Recognition of an anti-sigma factor antagonist by a helical minibinder

The target is an anti-sigma factor antagonist from Bacillota, or possibly one domain of it. Its site is a largely helical surface where nonpolar residues lie among polar and charged ones.

Target sequence: MSFQIEKFIEDKKVRIVPVGDLDIVNSKGFKDEVLKLMDENQEILIDGEKLDYMDSTGLGVLISLYKKAKSTNSKLRLTKLKPNIYKLLDITGLNNVFEII

Starting binder: DIEKIIKEYEELLDIAEDLLDALDKKIKANGSKKSLKKRLDGIQAFRDAMGVFAELAKELIKKDKGDKKSEKKLSKIYKKHKKFLKKEFKKI

Computed backbone of the complex, before any changes:
Amino acid sequence: MSFQIEKFIEDKKVRIVPVGDLDIVNSKGFKDEVLKLMDENQEILIDGEKLDYMDSTGLGVLISLYKKAKSTNSKLRLTKLKPNIYKLLDITGLNNVFEII
Amino acid sequence: DIEKIIKEYEELLDIAEDLLDALDKKIKANGSKKSLKKRLDGIQAFRDAMGVFAELAKELIKKDKGDKKSEKKLSKIYKKHKKFLKKEFKKI
């Protein structure tokens, strides 16, 4: 199954749905696309409903997005994280950094 | 003691880089085993997280050195990171 990105844009709010695995193969593409959307929108919601797996390269992307949001005073939120994804944030302590709704 | 936490994070980051180098050498010498790649991935995740928290600690010292609640939270997370790296270091 190939990685895909579903986007739903409404009035400077974007819900982004990564589909599949976020790893070294697709992390740069995902990062670049979300960064572009963050330049054009005030609120970014990353919806993990279809995100099956994430490794350290995917985590690095989320950290980069966090830093961008902080520097531009944008709002970055995560939602519908599957247990394995949330566990990675929890064991690293990053669940204290990201806004998870 | 935020200044101590910052210095200790710098030491942990050095340890994490040493572990990543050691595991990379093992992968090159013995081939790409799933268990070695999984350990490498875990250490990379913790190194990246430690970088975030080291920066947050530096921001705290600039803003409000007396914020005991934030300092206590950072200390707790630091201990979690230290425990993880000590465990990984023993495996080398």
């Amino acid at each position: 199954m190939s990685f895909q990105i579903e986007k739903f844009i409404e009035d400077k709010k974007v819900r982004i749905v990564p589909v599949g695995d976020l790893d070294i193969v697709n992390s740069k593409g995902f990062k670049d696309e979300v960064l572009k959307l963050m330049d054009e929108n005030q609120e970014i919601l990353i919806d993990g409903e279809k995100l099956d797996y994430m490794d350290s390269t995917g985590l690095g992307v989320l950290i980069s997005l966090y830093k961008k949001a902080k520097s531009t005073n944008s709002k970055l939120r995560l939602t519908k994280l599957k247990p394995n994804i949330y566990k990675l944030l929890d064991i690293t302590g990053l669940n204290n950094v990201f806004e998870i709704i | 003691d935020i200044e101590k936490i910052i210095k200790e994070y710098e030491e942990l980051l050095d340890i994490a880089e040493d572990l990543l180098d050691a595991l990379d050498k093992k992968i090159k010498a013995n081939g790409s085993k799933k268990s070695l790649k999984k350990r490498l991935d875990g250490i990379q995740a913790f190194r990246d997280a430690m970088g975030v928290f080291a920066e947050l600690a530096k921001e705290l010292i600039k803003k409000d050195k007396g914020d005991k609640k934030s300092e206590k939270k950072l200390s707790k997370i630091y201990k979690k990171h230290k425990k993880f790296l000590k465990k990984e270091f023993k495996k080398i």

The 92-residue binder meets the site with its second and third helices. All structures and binding effects described here are computed predictions, not experimental findings. Each mutant is made from, and compared with, the reference, which is the best design up to that point. Substitutions always refer to the binder.

In the F46L mutant, predicted recognition of the target is poorer than in the reference. F46, in the second helix, packs against target I91 and T92, whereas leucine only grazes T92. The smaller side chain probably cannot cover the same surface as the ring.

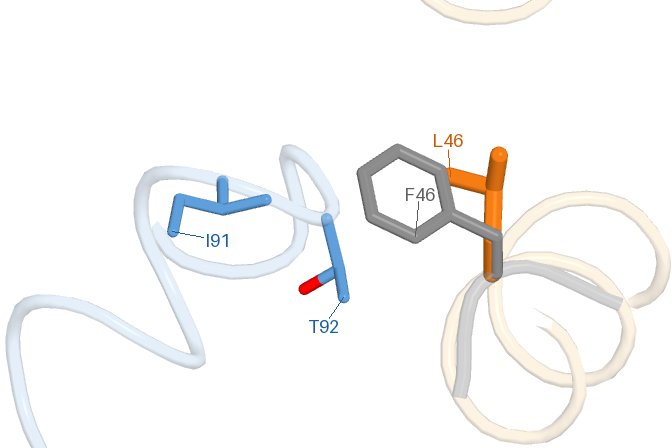
F46L beside target I91 and T92, with the old side chain gray, the new one orange and target residues blue. The close-ups each come from a single predicted structure, whose polar contacts are dashed; the description keeps to bonds found in a majority of the models.

The binder bearing D41K is predicted to underperform the reference by a wide margin. D41, in the second helix, lies against target D55 and S56 and hydrogen-bonds to the side chain and backbone of S56. Lysine might seem a better neighbor for an aspartate, yet the mutant has no reliable pose. The hydrogen bonds apparently matter more than the repulsion between like charges.

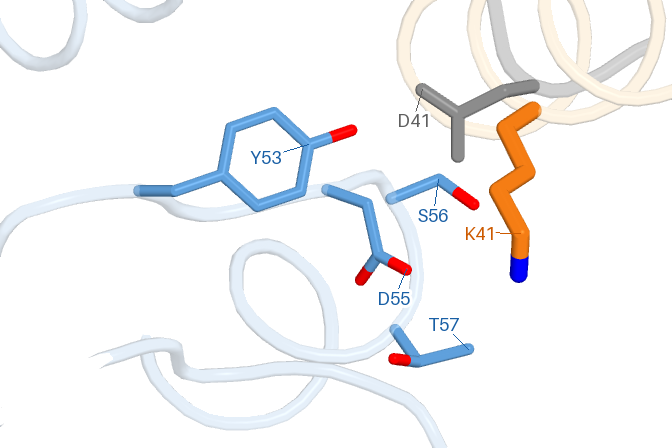
D41K laid onto the earlier design's pose, near target Y53, D55, S56 and T57.

With I15M, predicted affinity improves, and this mutant becomes the reference. Neither isoleucine nor methionine at this first-helix position makes steady contact with the target. The contacts do not explain the gain, which may arise within the binder's own fold.

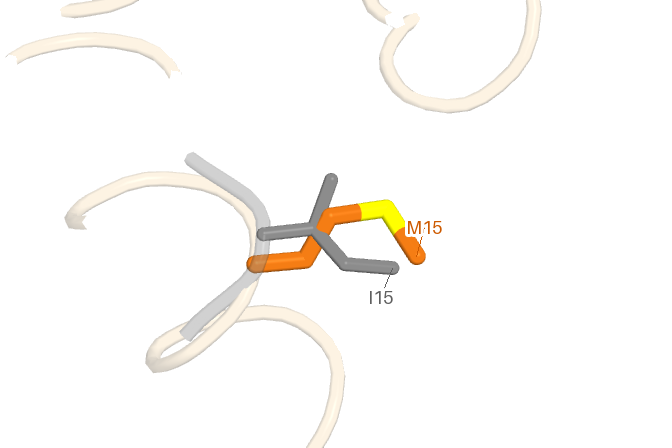
I15M, with no target residue close enough to be drawn.

Adding Q44K and F84N should make binding much weaker. Q44, in the second helix, hydrogen-bonds to target S56, while F84, in the third, has no steady target contact. The mutant cannot be placed on the target with confidence. Loss of the hydrogen bond is a plausible cause, but replacing a large nonpolar residue could also unsettle the binder.

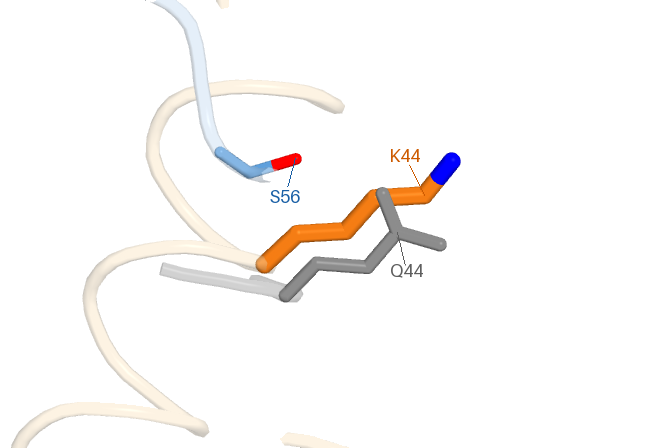
Q44K near target S56.

In the mutant with D41E and A45L, predicted recognition is far poorer. The longer glutamate only brushes target S56, and the hydrogen bonds to that serine from both binder positions 41 and 44 disappear. Leucine at 45 packs against target S56, L59, L88 and T92, which alanine scarcely touches. The added bulk may displace the polar contacts, or glutamate may have the wrong reach.

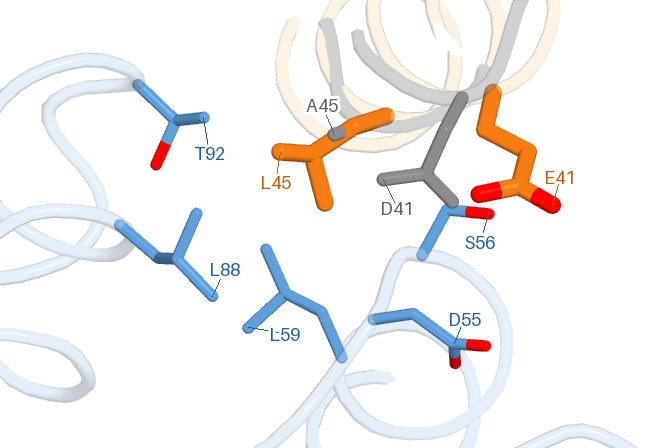
A45L and D41E among target D55, S56, L59, L88 and T92.

The binder bearing G42L and K73F is predicted to outperform the reference and takes its place. Leucine in the second helix lightly touches target L88 and I91, where glycine had no steady contact, and also favors a helix more than glycine does. In the third helix, phenylalanine packs on target N96 as lysine did, while binder I77 loses its packing there. Either substitution could account for the gain.

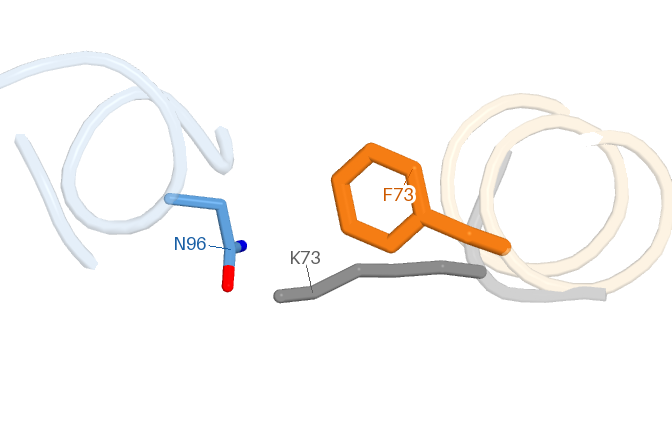
K73F against target N96.

With E55D and I92L, predicted affinity is essentially retained, and the reference stands. The new aspartate in the second helix just reaches target K67, with which glutamate had no steady contact. The binder's last residue stays clear of the target in both forms. So light a contact appears to add little, even between opposite charges.

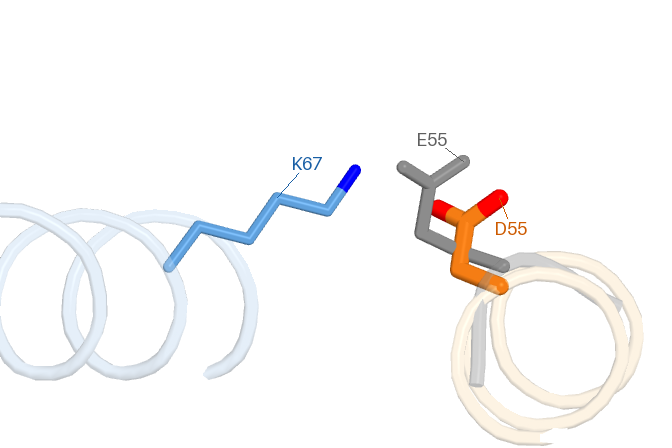
E55D near target K67.

Adding A29K and F84N should make binding weaker. Position 29, in the first helix, has no steady target contact before or after, and the asparagine at 84 gains only a faint one with target I91. The contacts do not explain the loss. Both mutants containing F84N fare poorly, which hints that the phenylalanine supports the fold, although it is never changed alone.

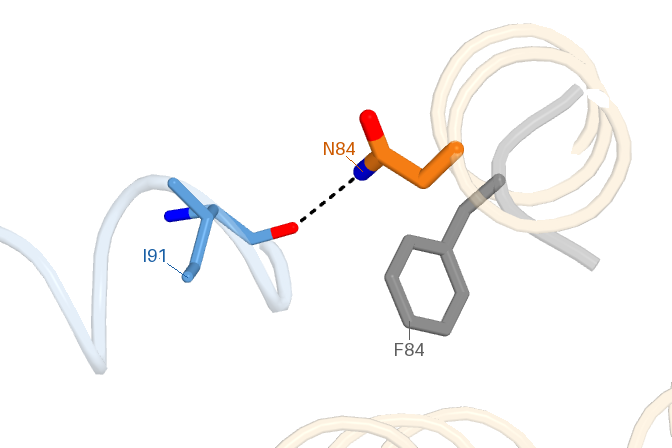
F84N near target I91.

In the F53D mutant, predicted recognition is far poorer, and no dependable pose emerges. Binder F53, in the second helix, normally rests on target G93, L94 and V97. Aspartate removes the ring and offers a charge to a nonpolar patch, where it would probably lose its water without finding a partner.

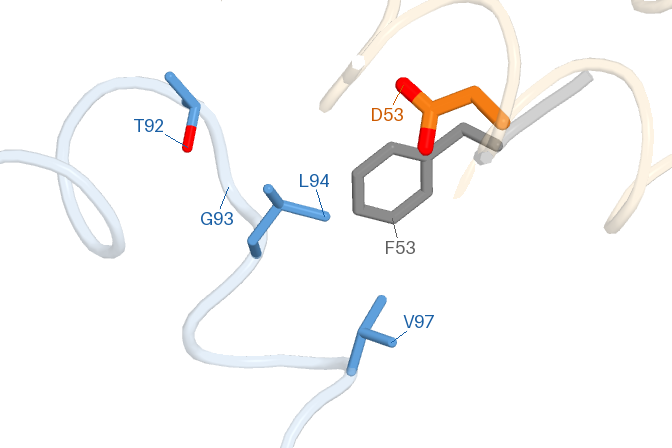
F53D laid onto the earlier design's pose, near target T92, G93, L94 and V97.

The binder bearing F46L and D48L is predicted to perform like the reference and is not kept. Leucine at 46 again loosens the packing on target I91 and T92. At 48, also in the second helix, leucine skims target S56, G60 and I63 as aspartate did, and binder A45 now packs on S56. Since F46L alone was unfavorable in an earlier background, D48L may be offsetting it.

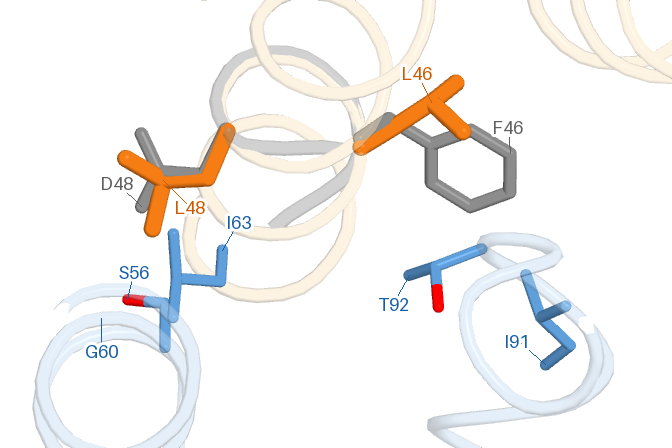
F46L and D48L with target S56, G60, I63, I91 and T92.

With L56I and D64G, predicted affinity is about the same, leaving the reference in place. Binder L56, in the second helix, lightly touches target Y66, K70 and V97, and isoleucine keeps the contacts with Y66 and V97. Binder position 64 lies in a loop without steady target contact. These peripheral changes seem to be tolerated.

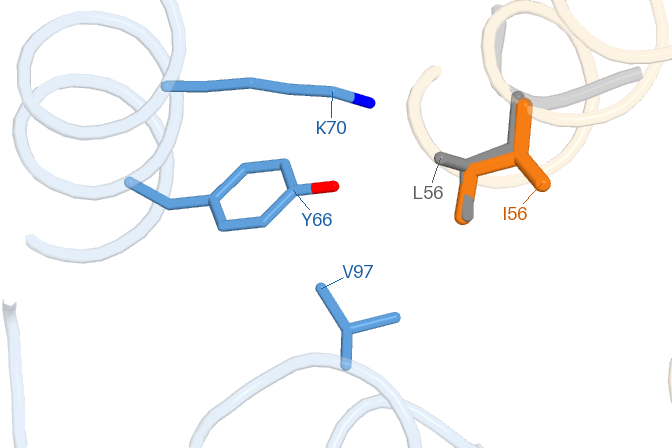
L56I near target Y66, K70 and V97.

Adding V52W should make binding much weaker. V52, in the second helix, fits against target I63, L94 and V97. Tryptophan keeps I63 and V97 but gives up L94 and extends toward target Y66 and K67, while binder A45 gains packing on target S56. The ring is probably too large for the space that valine fills, and its new contacts do not compensate.

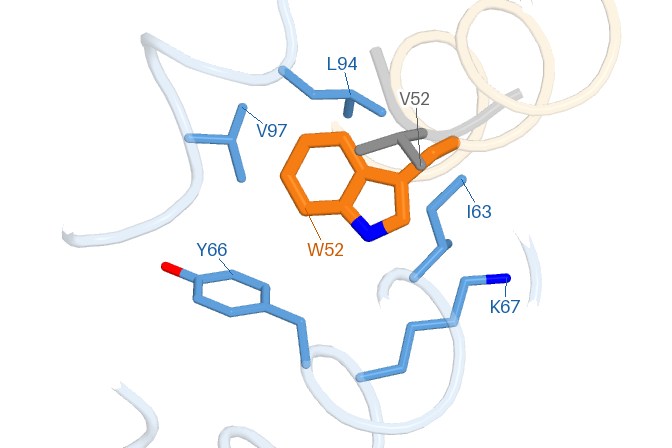
V52W among target I63, Y66, K67, L94 and V97.

In the mutant with A49S and L56T, predicted recognition is poorer. Serine preserves the packing of A49, in the second helix, on target T92 and L94, and adds a hydrogen bond to the T92 backbone. However, threonine at 56 has no steady target contact, and binder F53 loses its packing on target L94. The new bond may not repay the cost of placing polar groups along a nonpolar surface.

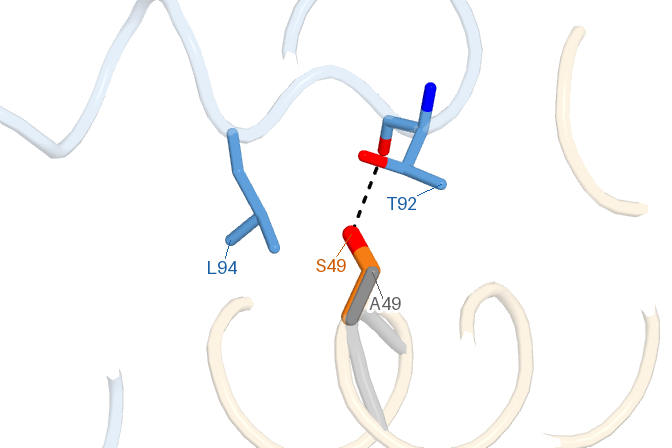
A49S beside target T92 and L94.

The binder bearing D48L and M50Q is predicted to outperform the reference and replaces it. Leucine at 48 now packs on target S56, where aspartate made only glancing contacts with S56, G60 and I63. Neither methionine nor glutamine at 50 engages the target steadily. Better packing and the removal of a charge offer an explanation, consistent with the earlier D48L mutant, though M50Q may also contribute.

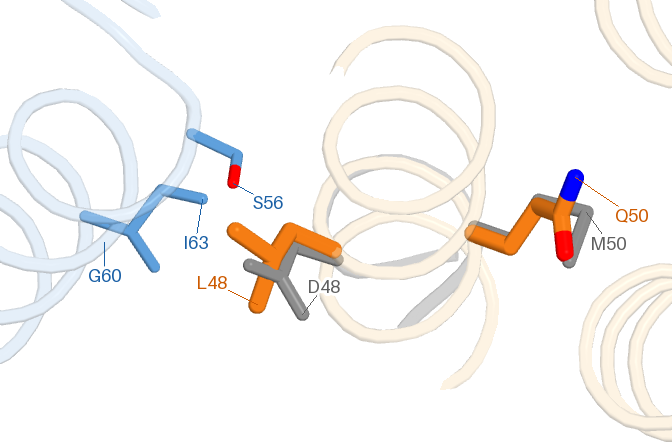
D48L and M50Q, with target S56, G60 and I63.

With L42Y and L48T, predicted affinity is greatly diminished. Tyrosine at 42 packs on target I91 but loses leucine's light contact with L88. The shorter threonine at 48 gives up the packing on target S56 and merely brushes G60 and I63. That loss fits a preference for leucine at 48, but the bulky tyrosine could also be responsible.

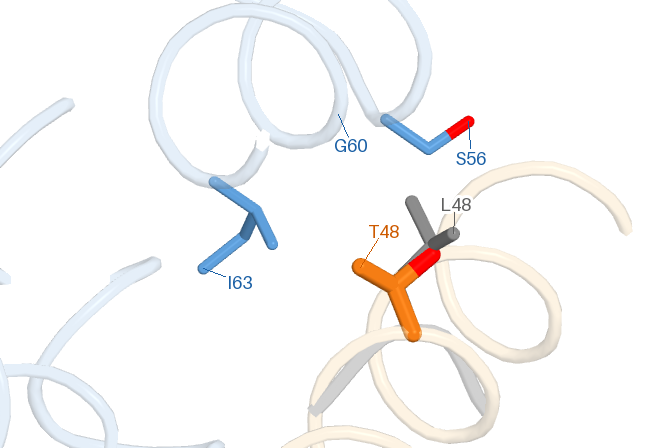
L48T near target S56, G60 and I63.

Adding A49L and L56I should make binding much weaker. Leucine at 49 extends alanine's contact with target L94 to I63 and T92, while isoleucine at 56 loses steady contact. Binder L42, A45 and I77 gain packing, but V52 comes away from target L94 and V97, and D41 from target D55. Because L56I was tolerated in an earlier pairing, the likelier cause is that the larger residue at 49 wedges the interface out of position.

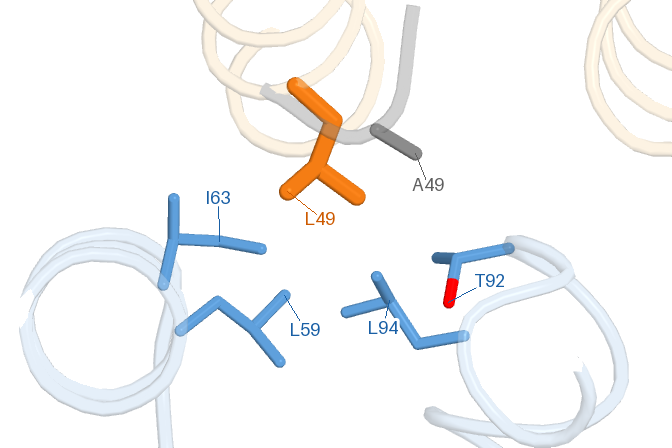
A49L among target L59, I63, T92 and L94.

In the mutant with K37V and I77M, predicted recognition is about equal to that of the reference, which is retained. Position 37, in the second helix, has no steady target contact in either form. In the third helix, methionine keeps isoleucine's light contacts with target T92 and G93 and drops the one with N96, which apparently contributes little.

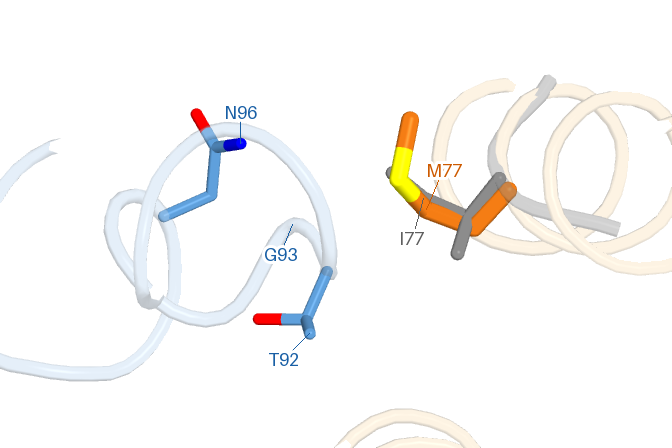
I77M near target T92, G93 and N96.

The binder bearing L56M is predicted to perform like the reference and is not carried forward. Methionine still grazes target V97 but no longer touches Y66 or K70. The light contacts that leucine makes with those residues therefore seem dispensable.

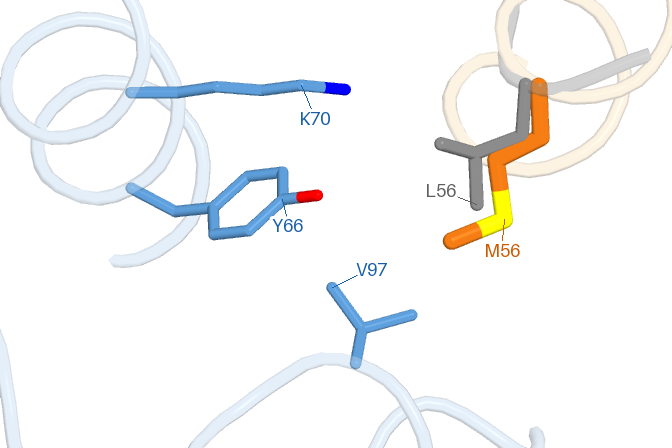
L56M near target Y66, K70 and V97.

The best design overall carries I15M, G42L, D48L, M50Q and K73F. It has a confidently modelled interface and is predicted to bind far better than the starting binder.

Final binder: DIEKIIKEYEELLDMAEDLLDALDKKIKANGSKKSLKKRLDLIQAFRLAQGVFAELAKELIKKDKGDKKSEKFLSKIYKKHKKFLKKEFKKI

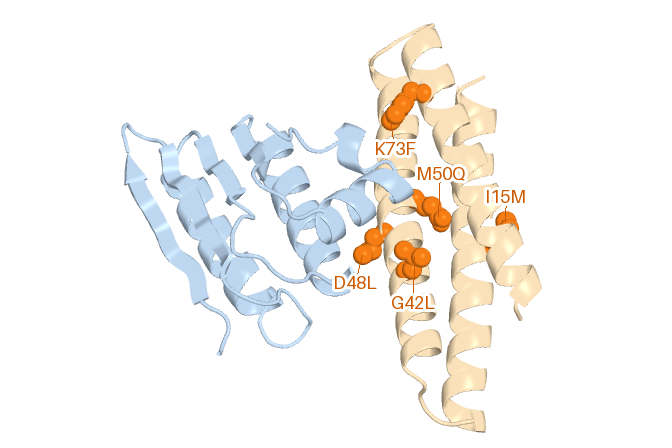
The final complex, with the target pale blue, the binder pale orange and side chains that differ from the start as orange spheres.

The predictions favor a binder whose second helix joins a polar anchor to closely fitted nonpolar packing. The anchor is D41, a short acceptor that hydrogen-bonds to target S56 despite the nearby target D55. Binder Q44 and L48 pack on the same serine. The nonpolar surface wants an aromatic ring at binder 46 against target I91 and T92, another at 53 against target G93, L94 and V97, and compact residues between them: A49 on target L94, and V52 on target I63, L94 and V97.

Around this center, the favored design has L42 near target I91, F73 on target N96, and M15 away from the interface. It also keeps a salt bridge from binder E59 to target K70, and hydrogen bonds from binder K80 and H81 to the backbone of target D90 and T92, although no substitution tests these. Binder 56 accepts several nonpolar side chains.

The predictions disfavor lysine at binder 41, aspartate at 53, tryptophan at 52 and a lone change to leucine at 46. Paired substitutions also suggest avoiding extra bulk at 45 and 49, glutamate at 41, lysine at 44 and asparagine at 84. On this target, added contacts do not appear to make up for disturbing the anchor or the fit of the nonpolar center.